Client: The target is the ribonuclease P protein component from Bacillota.

Target sequence: MKRAFRVKKHEDFDFIIKNGVKIKSKNFNLYFVKAPKEQLYTRIGLAVGKSNGHAVTRVREKRQVRAMISKRNDYSLPLDIIISIRPCYKESEFESNERELNSLLDTIKEKYN

Starting binder: MTHYEELIAEFKSAVRKGELSEMQDKLEQLEAAIAFYETYLDENPDSDDNELPERRLSQLLRIRAKMKRAIKKAQ

Folding the sequences together gives this model.
């Protein structure tokens, strides 16, 4: 079982947003780059801005999306991904949001190569 | 060169061409960068090395204001 690691450094986030391939949906903007192939894991960073709501709302949205991420176990590819949660995201729609995010992550895996 | 000079140039090109949808797409890309820095700073409030990310966020917020004004004029 392979869990995703976190993108922690702001320099890494800058690189991914600047150089990454963008894929988007109603509730998410994703950016991804290929990492060096010696990286035998995927890194994922989350972004939620103040336009999404108050601090409590932003914490709850991050928690929901981290739960979606941790249910998957297919993180062995050398990928760096930023998931930006768009302001129209609704906590009450967890299951449809999860299907939407999984579709985007599946697309990224299909585009790898 | 700044990480966002290419984004700004692409936005200005869209302004010259009157491509409102492209202008909005570049604004959204900038909003993602802002969201990332806001998230980073929320999670690292007392870090010793926050001067650079704080400066970057301030720059991005000023650029956002300019982009929003240009989009409003184009509508």
């Amino acid at each position: 079982m392979k869990r995703a690691f976190r993108v922690k450094k702001h320099e890494d986030f800058d690189f991914i947003i600047k150089n990454g391939v963008k894929i988007k949906s109603k509730n998410f903007n994703l950016y991804f780059v290929k990492a060096p192939k010696e990286q035998l894991y995927t890194r994922i960073g989350l972004a939620v801005g103040k336009s999404n709501g108050h601090a409590v709302t932003r914490v709850r949205e991050k928690r929901q999306v981290r739960a979606m991420i941790s249910k998957r176990n297919d993180y062995s590819l050398p990928l760096d991904i930023i998931i930006s949660i768009r302001p129209c995201y609704k906590e009450s729609e967890f299951e449809s949001n999860e299907r939407e995010l999984n579709s985007l992550l599946d697309t990224i895996k299909e585009k790898y190569n | 060169m700044t990480h966002y000079e290419e984004l700004i140039a692409e936005f200005k090109s869209a302004v010259r061409k009157g491509e409102l949808s492209e202008m909005q797409d570049k604004l959204e890309q900038l909003e993602a960068a802002i969201a990332f820095y806001e998230t980073y700073l929320d999670e690292n409030p007392d870090s010793d090395d926050n001067e650079l990310p704080e400066r970057r966020l301030s720059q991005l917020l000023r650029i956002r204001a300019k982009m929003k004004r240009a989009i409003k004029k184009a509508q």

Consultant: All structures and binding effects here are model predictions, and experiments might show something different.

Client: The first round makes E28D/Q29I in the binder's helix 2. E28 forms salt bridges with target K22, K24 and R86 and a hydrogen bond to N29, while Q29 only grazes target I17 and Y31. What happens?

Consultant: Predicted binding is about the same, so the starting design remains the reference. The shorter D28 keeps only its salt bridge to target K24, and I29 is as peripheral as the glutamine. Keeping a negative charge here may matter more than reaching every partner.

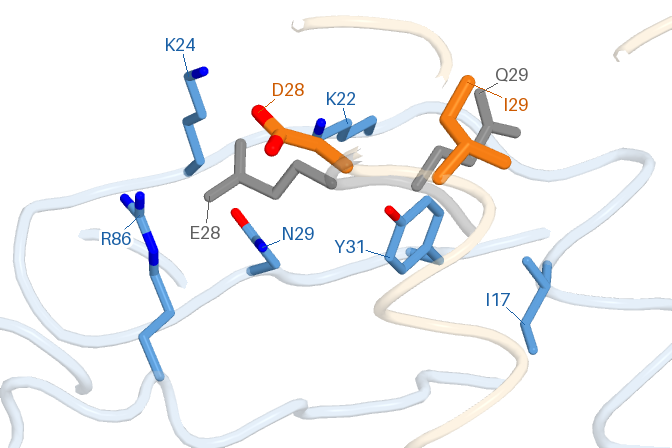
E28D/Q29I beside target K22, K24, N29, Y31 and R86, with old side chains gray, new ones orange and target residues blue. In every panel, a dashed line is a polar contact in that particular model; the description keeps to bonds found in a majority of the models.

Client: What about E28K/Y37F? Binder E28 faces that same basic cluster, and Y37 lies against target H10 and D14, hydrogen-bonding to D14.

Consultant: The pair is predicted to weaken binding greatly, and the binder cannot be placed reliably. A lysine among the target's positive charges would probably be repelled, and phenylalanine lacks the hydroxyl that bonds to D14. Either could contribute.

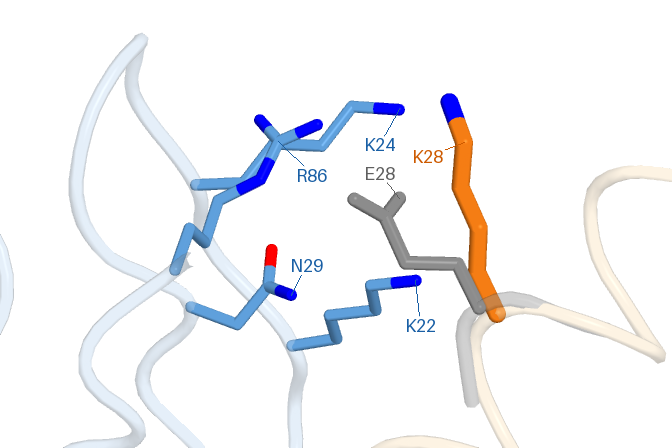
The E28K site with target K22, K24, N29 and R86.

Client: Next is A32D alone. This helix 2 alanine rests against target Y31.

Consultant: Computed binding goes up sharply, and this becomes the reference. D32 hydrogen-bonds to target N29, Y31 and S84, while binder Q29 gains a bond to the backbone of target I17. The carboxylate seems to satisfy polar groups on the target's strands that a methyl group leaves unused.

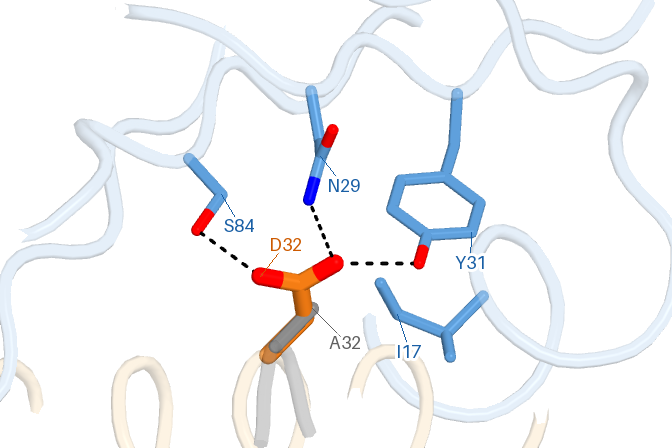
A32D with target I17, N29, Y31 and S84.

Client: And E28K/D32Y/A35D/E43R? Binder E28 and D32 hold the contacts just described, A35 sits against target A47 and V48, and E43 pairs with target K62 and R66.

Consultant: It comes out far behind in the prediction, with no trustworthy placement on the target. Plausibly the charge reversals oppose basic patches, tyrosine disrupts the bonds at 32, and aspartate crowds a nonpolar contact, but these effects cannot be separated.

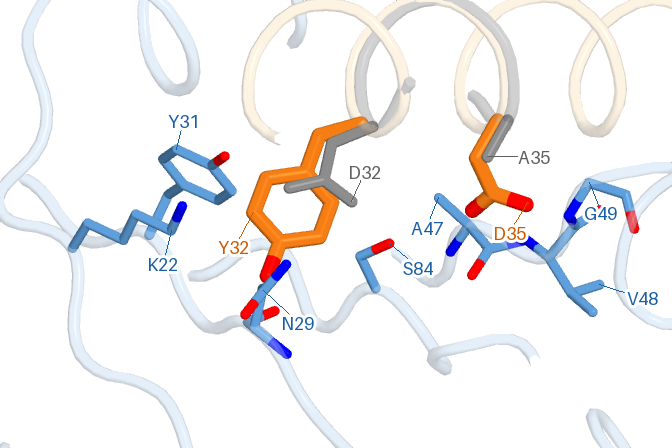
D32Y and A35D, laid onto the earlier design's pose, with target N29, Y31, A47, V48 and S84.

Client: How does E6Q/D32M/F36M/R56E fare? Besides D32's hydrogen bonds, this involves binder E6's salt bridge to target K18, F36's contact with target H10 and F13, and R56's salt bridge to target D14.

Consultant: It is a much poorer predicted binder. M32 touches target I17, N29, Y31, I82 and S84 without hydrogen bonding, and M36 lies against F13, A47 and I82. The salt bridges at binder positions 6 and 56 vanish, as does E28's to target K22. The added nonpolar contact apparently cannot repay the polar losses.

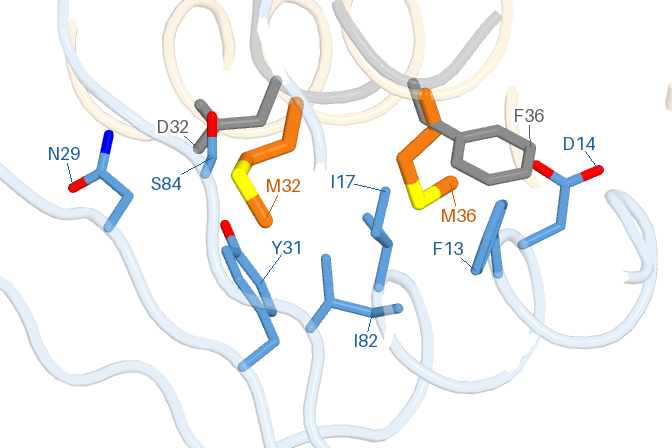
D32M and F36M with target F13, I17, N29, Y31, I82 and S84.

Client: Then E28K/D32P, replacing the binder acids that engage the target's K22, K24 and R86 cluster and its N29, Y31 and S84 site?

Consultant: This is expected to reduce affinity severely. K28 sits near the like charge of target K24, and P32 merely leans on target I17 and Y31. Helix 1 shifts its contacts too, with binder Y4 losing its bond to target D14. Repulsion, lost hydrogen bonds and proline's strain on a helix are all plausible causes.

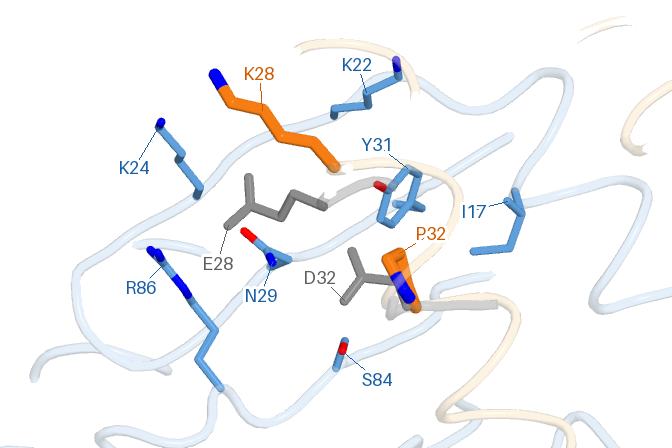
D32P and E28K with target I17, K22, K24, N29, Y31, S84 and R86.

Client: What does Y40L do? The tyrosine, in helix 2, rests on target H10.

Consultant: The prediction hardly moves, and the reference stays. L40 only brushes target K8 and H10, which suggests the ring contributes little.

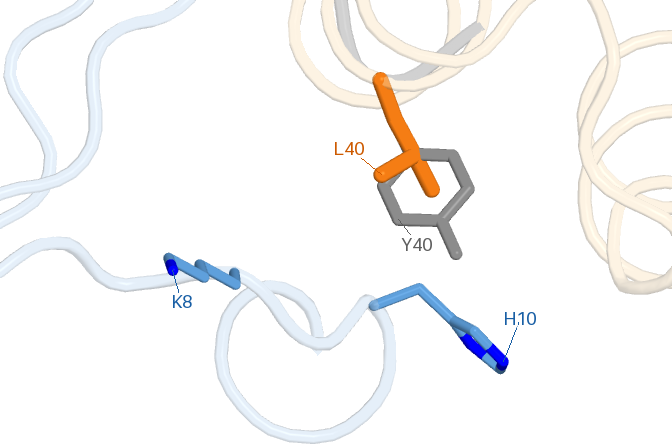
Y40L with target K8 and H10.

Client: Now E38D/D42Y. Binder E38 lies along target G49 and K50 and bonds to the K50 backbone, while D42 forms a salt bridge with target R58.

Consultant: Computed binding goes down steeply. D38 retains the glutamate's contacts, whereas Y42 touches target A55 and V59 and no longer pairs with R58. That lost salt bridge is the likelier cause, though the shorter acid at 38 may share responsibility.

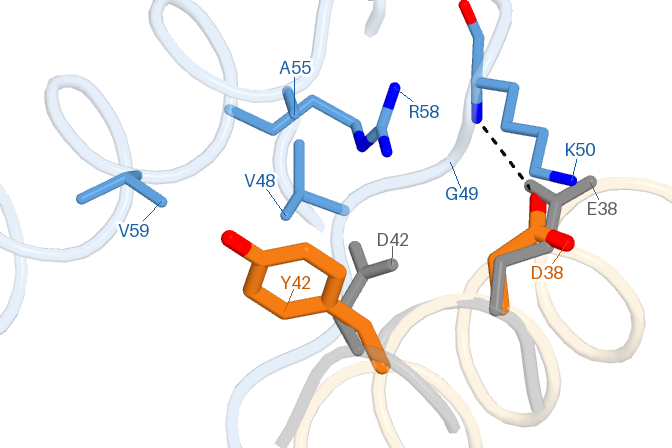
E38D/D42Y with target G49, K50, A55, R58 and V59.

Client: E28D/Q29I comes up again, now with D32 present. Binder E28 has its original partners, and Q29 bonds to the backbone of target I17 and touches Y31.

Consultant: This time it comes out ahead in the prediction and becomes the reference. D28 pairs with target K22 and hydrogen-bonds to N29, while I29 skims I17, K22 and Y31. These sparser contacts don't explain the gain, but the contrast with the first round suggests that the pair's effect depends on D32.

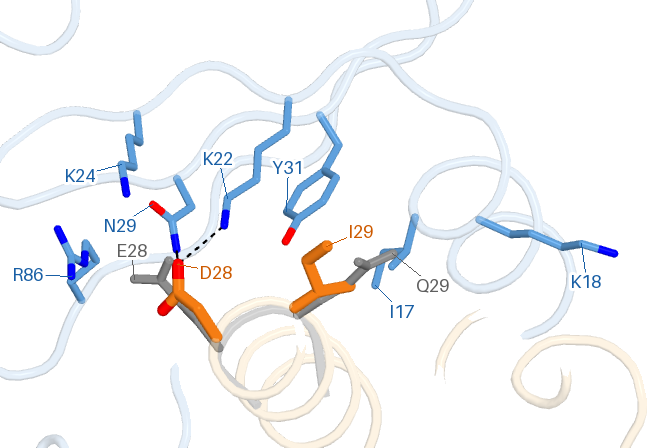
E28D/Q29I with target I17, K22, K24, N29, Y31 and R86.

Client: What of Y4W/D32F? Binder Y4, in helix 1, hydrogen-bonds to target D14, and D32 still bonds to target N29, Y31 and S84.

Consultant: The variant falls far behind in the prediction. W4 lies on target I17 instead, and F32 spreads across the polar site and on to F13, I17 and I82. The hydrogen bonds at both positions are gone, along with binder D28's links to target K22 and N29. A broad hydrophobic contact again seems a poor exchange for matched polar groups.

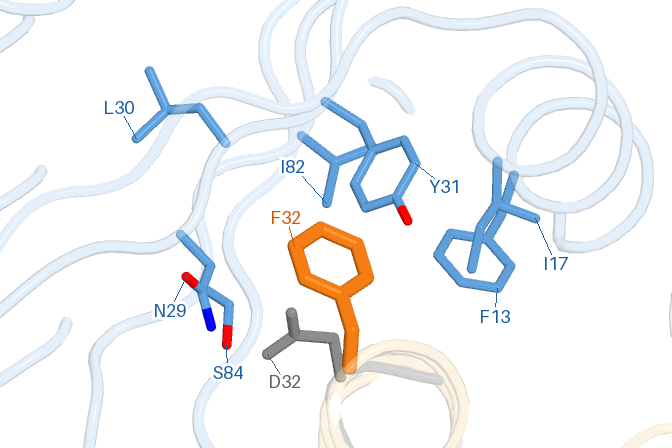
D32F with target F13, I17, N29, Y31, I82 and S84.

Client: Next comes H3V/F36W/D42E/D48P. Binder H3 touches target D14, F36 sits on target F13 and A47, D42 pairs with target R58, and D48, in a loop, has no lasting contact.

Consultant: The set is expected to enhance affinity, and it is carried forward as the reference. W36 reaches target K8, K9, H10 and I82 as well as F13 and A47. V3 settles on target I17 and K18, E42 keeps the R58 bridge, and P48 stays off the target. Binder A33 and Y37 also gain contact with target F13. The larger ring may fill its site better, although no mutation here can take the credit alone.

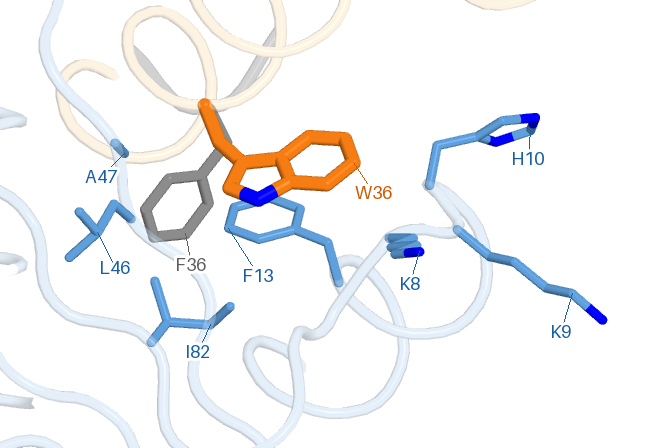
F36W with target K8, K9, H10, F13, A47 and I82.

Client: And M1Q/A33I? Binder M1 hydrogen-bonds through its backbone to target K18, and A33 touches target F13.

Consultant: That gives a poorer predicted binder. Q1 scarcely meets K18, I33 touches target F13 and I17, and binder Y4 loses its hold on target D14. The bulkier isoleucine may nudge helix 1 aside, or the terminal mutation may loosen it.

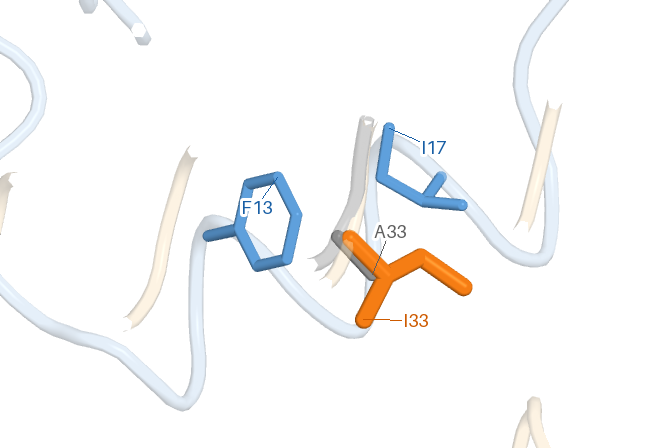
A33I with target F13 and I17.

Client: How about Y40L/L52E? Binder Y40 now only skirts target K8 and H10, and L52, in helix 3, makes no persistent contact.

Consultant: Computed binding is essentially level, so neither is kept. L40 remains marginal, and E52 just reaches target H10. Binder R56 loses its salt bridge to target D14, hinting that this bridge is dispensable here.

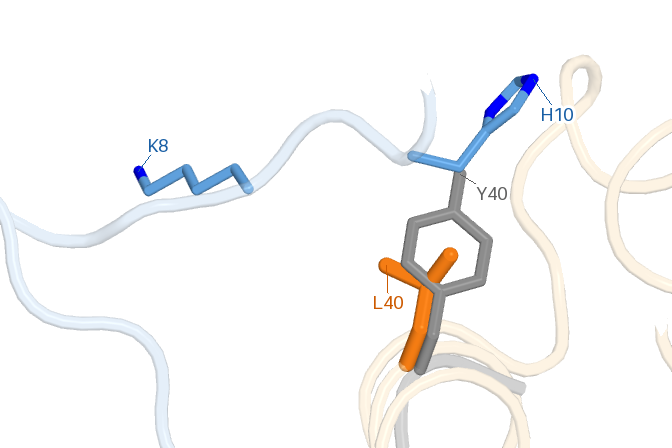
Y40L with target K8 and H10.

Client: What about K73A, at a helix 3 lysine with no stable target contact?

Consultant: Predicted affinity shows no real change, and the reference stands. The alanine is also away from the target, and a new contact between binder L52 and target H10 brings no evident benefit.

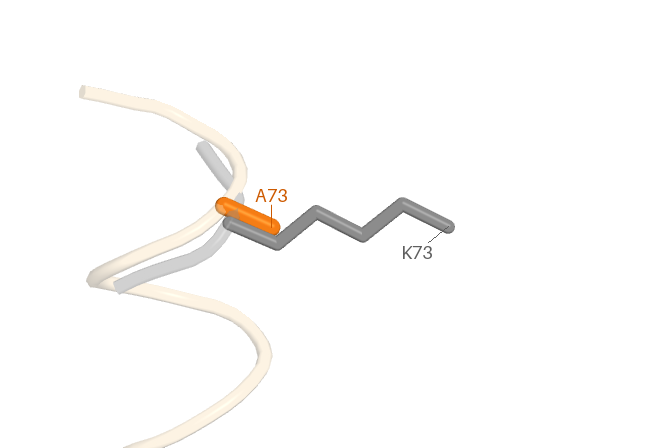
K73A, with no target residue near enough to draw.

Client: And S58A? This helix 3 serine is also off the interface.

Consultant: The two come out about even in the prediction, so serine stays. Alanine makes no lasting target contact either, which probably explains the tie.

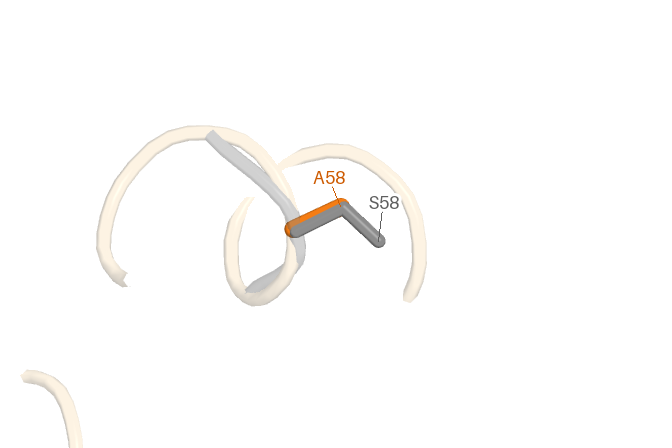
S58A, with no target residue within drawing range.

Client: Then D32Y/E38A. Binder D32 bonds to target N29, Y31 and S84, and E38 to the backbone of target K50.

Consultant: Together they are predicted to weaken binding substantially. Y32 contacts target F13 and I17 and bonds to the I82 backbone, but the aspartate's hydrogen bonds are lost. A38 disengages, and binder D28 and A35 shed contacts too. Tyrosine may be too large to let helix 2 seat as before, with the loss at 38 adding to the cost.

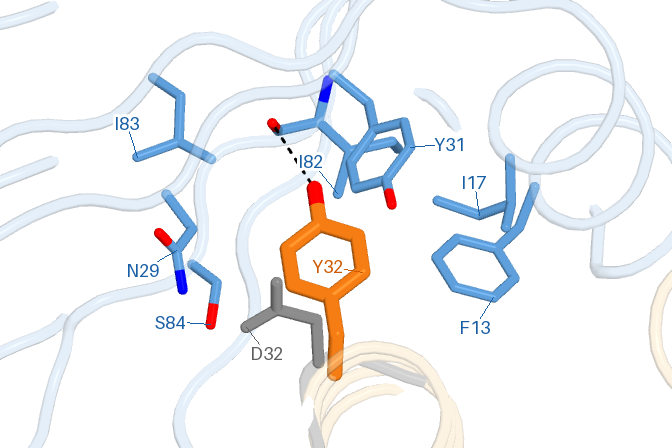
D32Y with target F13, I17, N29, Y31, I82 and S84.

Client: What happens with M1W/E38H? Binder M1 has its backbone bond to target K18, and E38 its bond to the target K50 backbone.

Consultant: Computed binding drops a long way. W1 has no settled contact, and H38 touches K50 without the hydrogen bond. An acid likely suits this spot beside a lysine, though the loss at position 1 may also count.

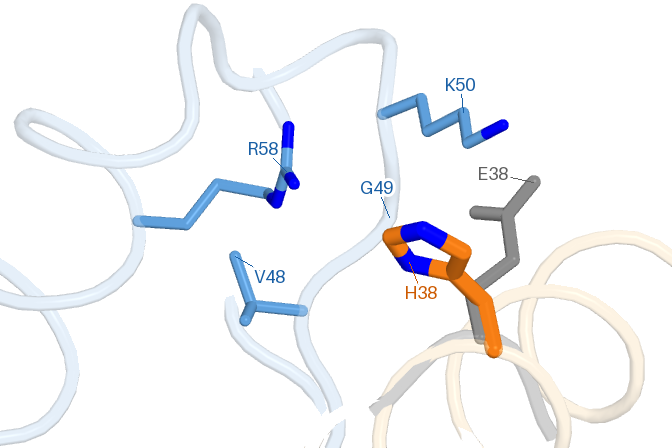
E38H with target V48, G49, K50 and R58.

Client: And Y4H/D25Q/D28E/I29Y? Binder Y4 bonds to target D14, and D28 engages target K22 and N29. Binder D25 is only loosely near target K22 and K24, as is I29 near target I17, K22 and Y31.

Consultant: This is expected to reduce affinity markedly. E28 regains the bridges to target K24 and R86, and Y29 lies on K22 and Y31. However, H4 and Q25 make no lasting contact, and binder M1 lets go of target K18. The loosening of helix 1 may outweigh the extra salt bridges.

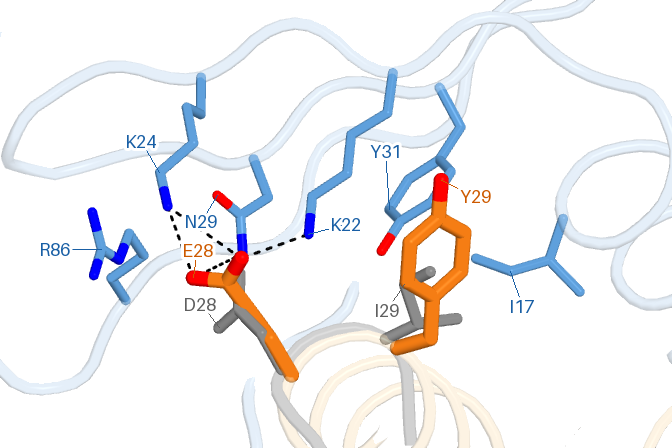
D28E and I29Y with target I17, K22, K24, N29, Y31 and R86.

Client: Which design is best overall?

Consultant: The one carrying H3V/E28D/Q29I/A32D/F36W/D42E/D48P. It is a far better predicted binder than the start, and its interface is modelled with confidence.

Final binder: MTVYEELIAEFKSAVRKGELSEMQDKLDILEDAIAWYETYLEENPDSPDNELPERRLSQLLRIRAKMKRAIKKAQ

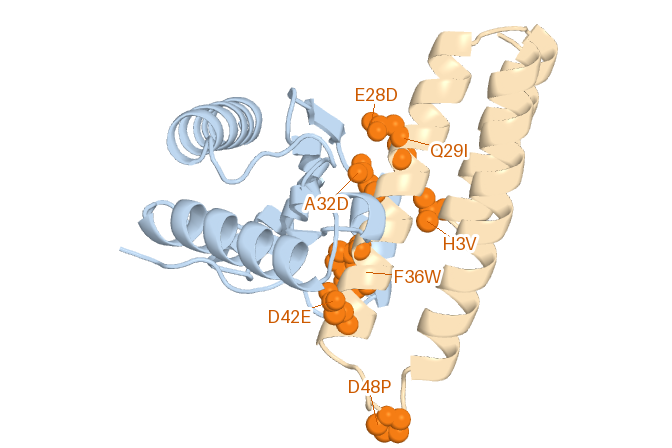
The whole final complex, with the target pale blue, the binder pale orange and side chains that differ from the start as orange spheres.

Client: So what does this target want from a binder?

Consultant: The predictions favor an acidic helix 2 with a well-fitted aromatic center. The clearest preference is aspartate at binder position 32, bonding to target N29, Y31 and S84, the only gain traced to a single mutation. They also favor acids at 28 for target K22, at 38 for K50, at 42 for R58 and at 43 for K62 and R66.

At the center, the best design places W36 over target H10, F13, A47 and I82, flanked by small alanines at 33 and 35. Binder Y4 and Y37 offer hydroxyls to target D14, while binder M1, V3 and E6 hold helix 1 against target I17 and K18. Binder positions 40, 52, 58 and 73 tolerate the substitutions tried.

The predictions argue against positive charges facing the basic patches, bulky residues or proline at 32, and trading hydrogen bonds or salt bridges for more hydrophobic contact. Those warnings rest on combined mutations, so they are firmer as a pattern than for any single substitution.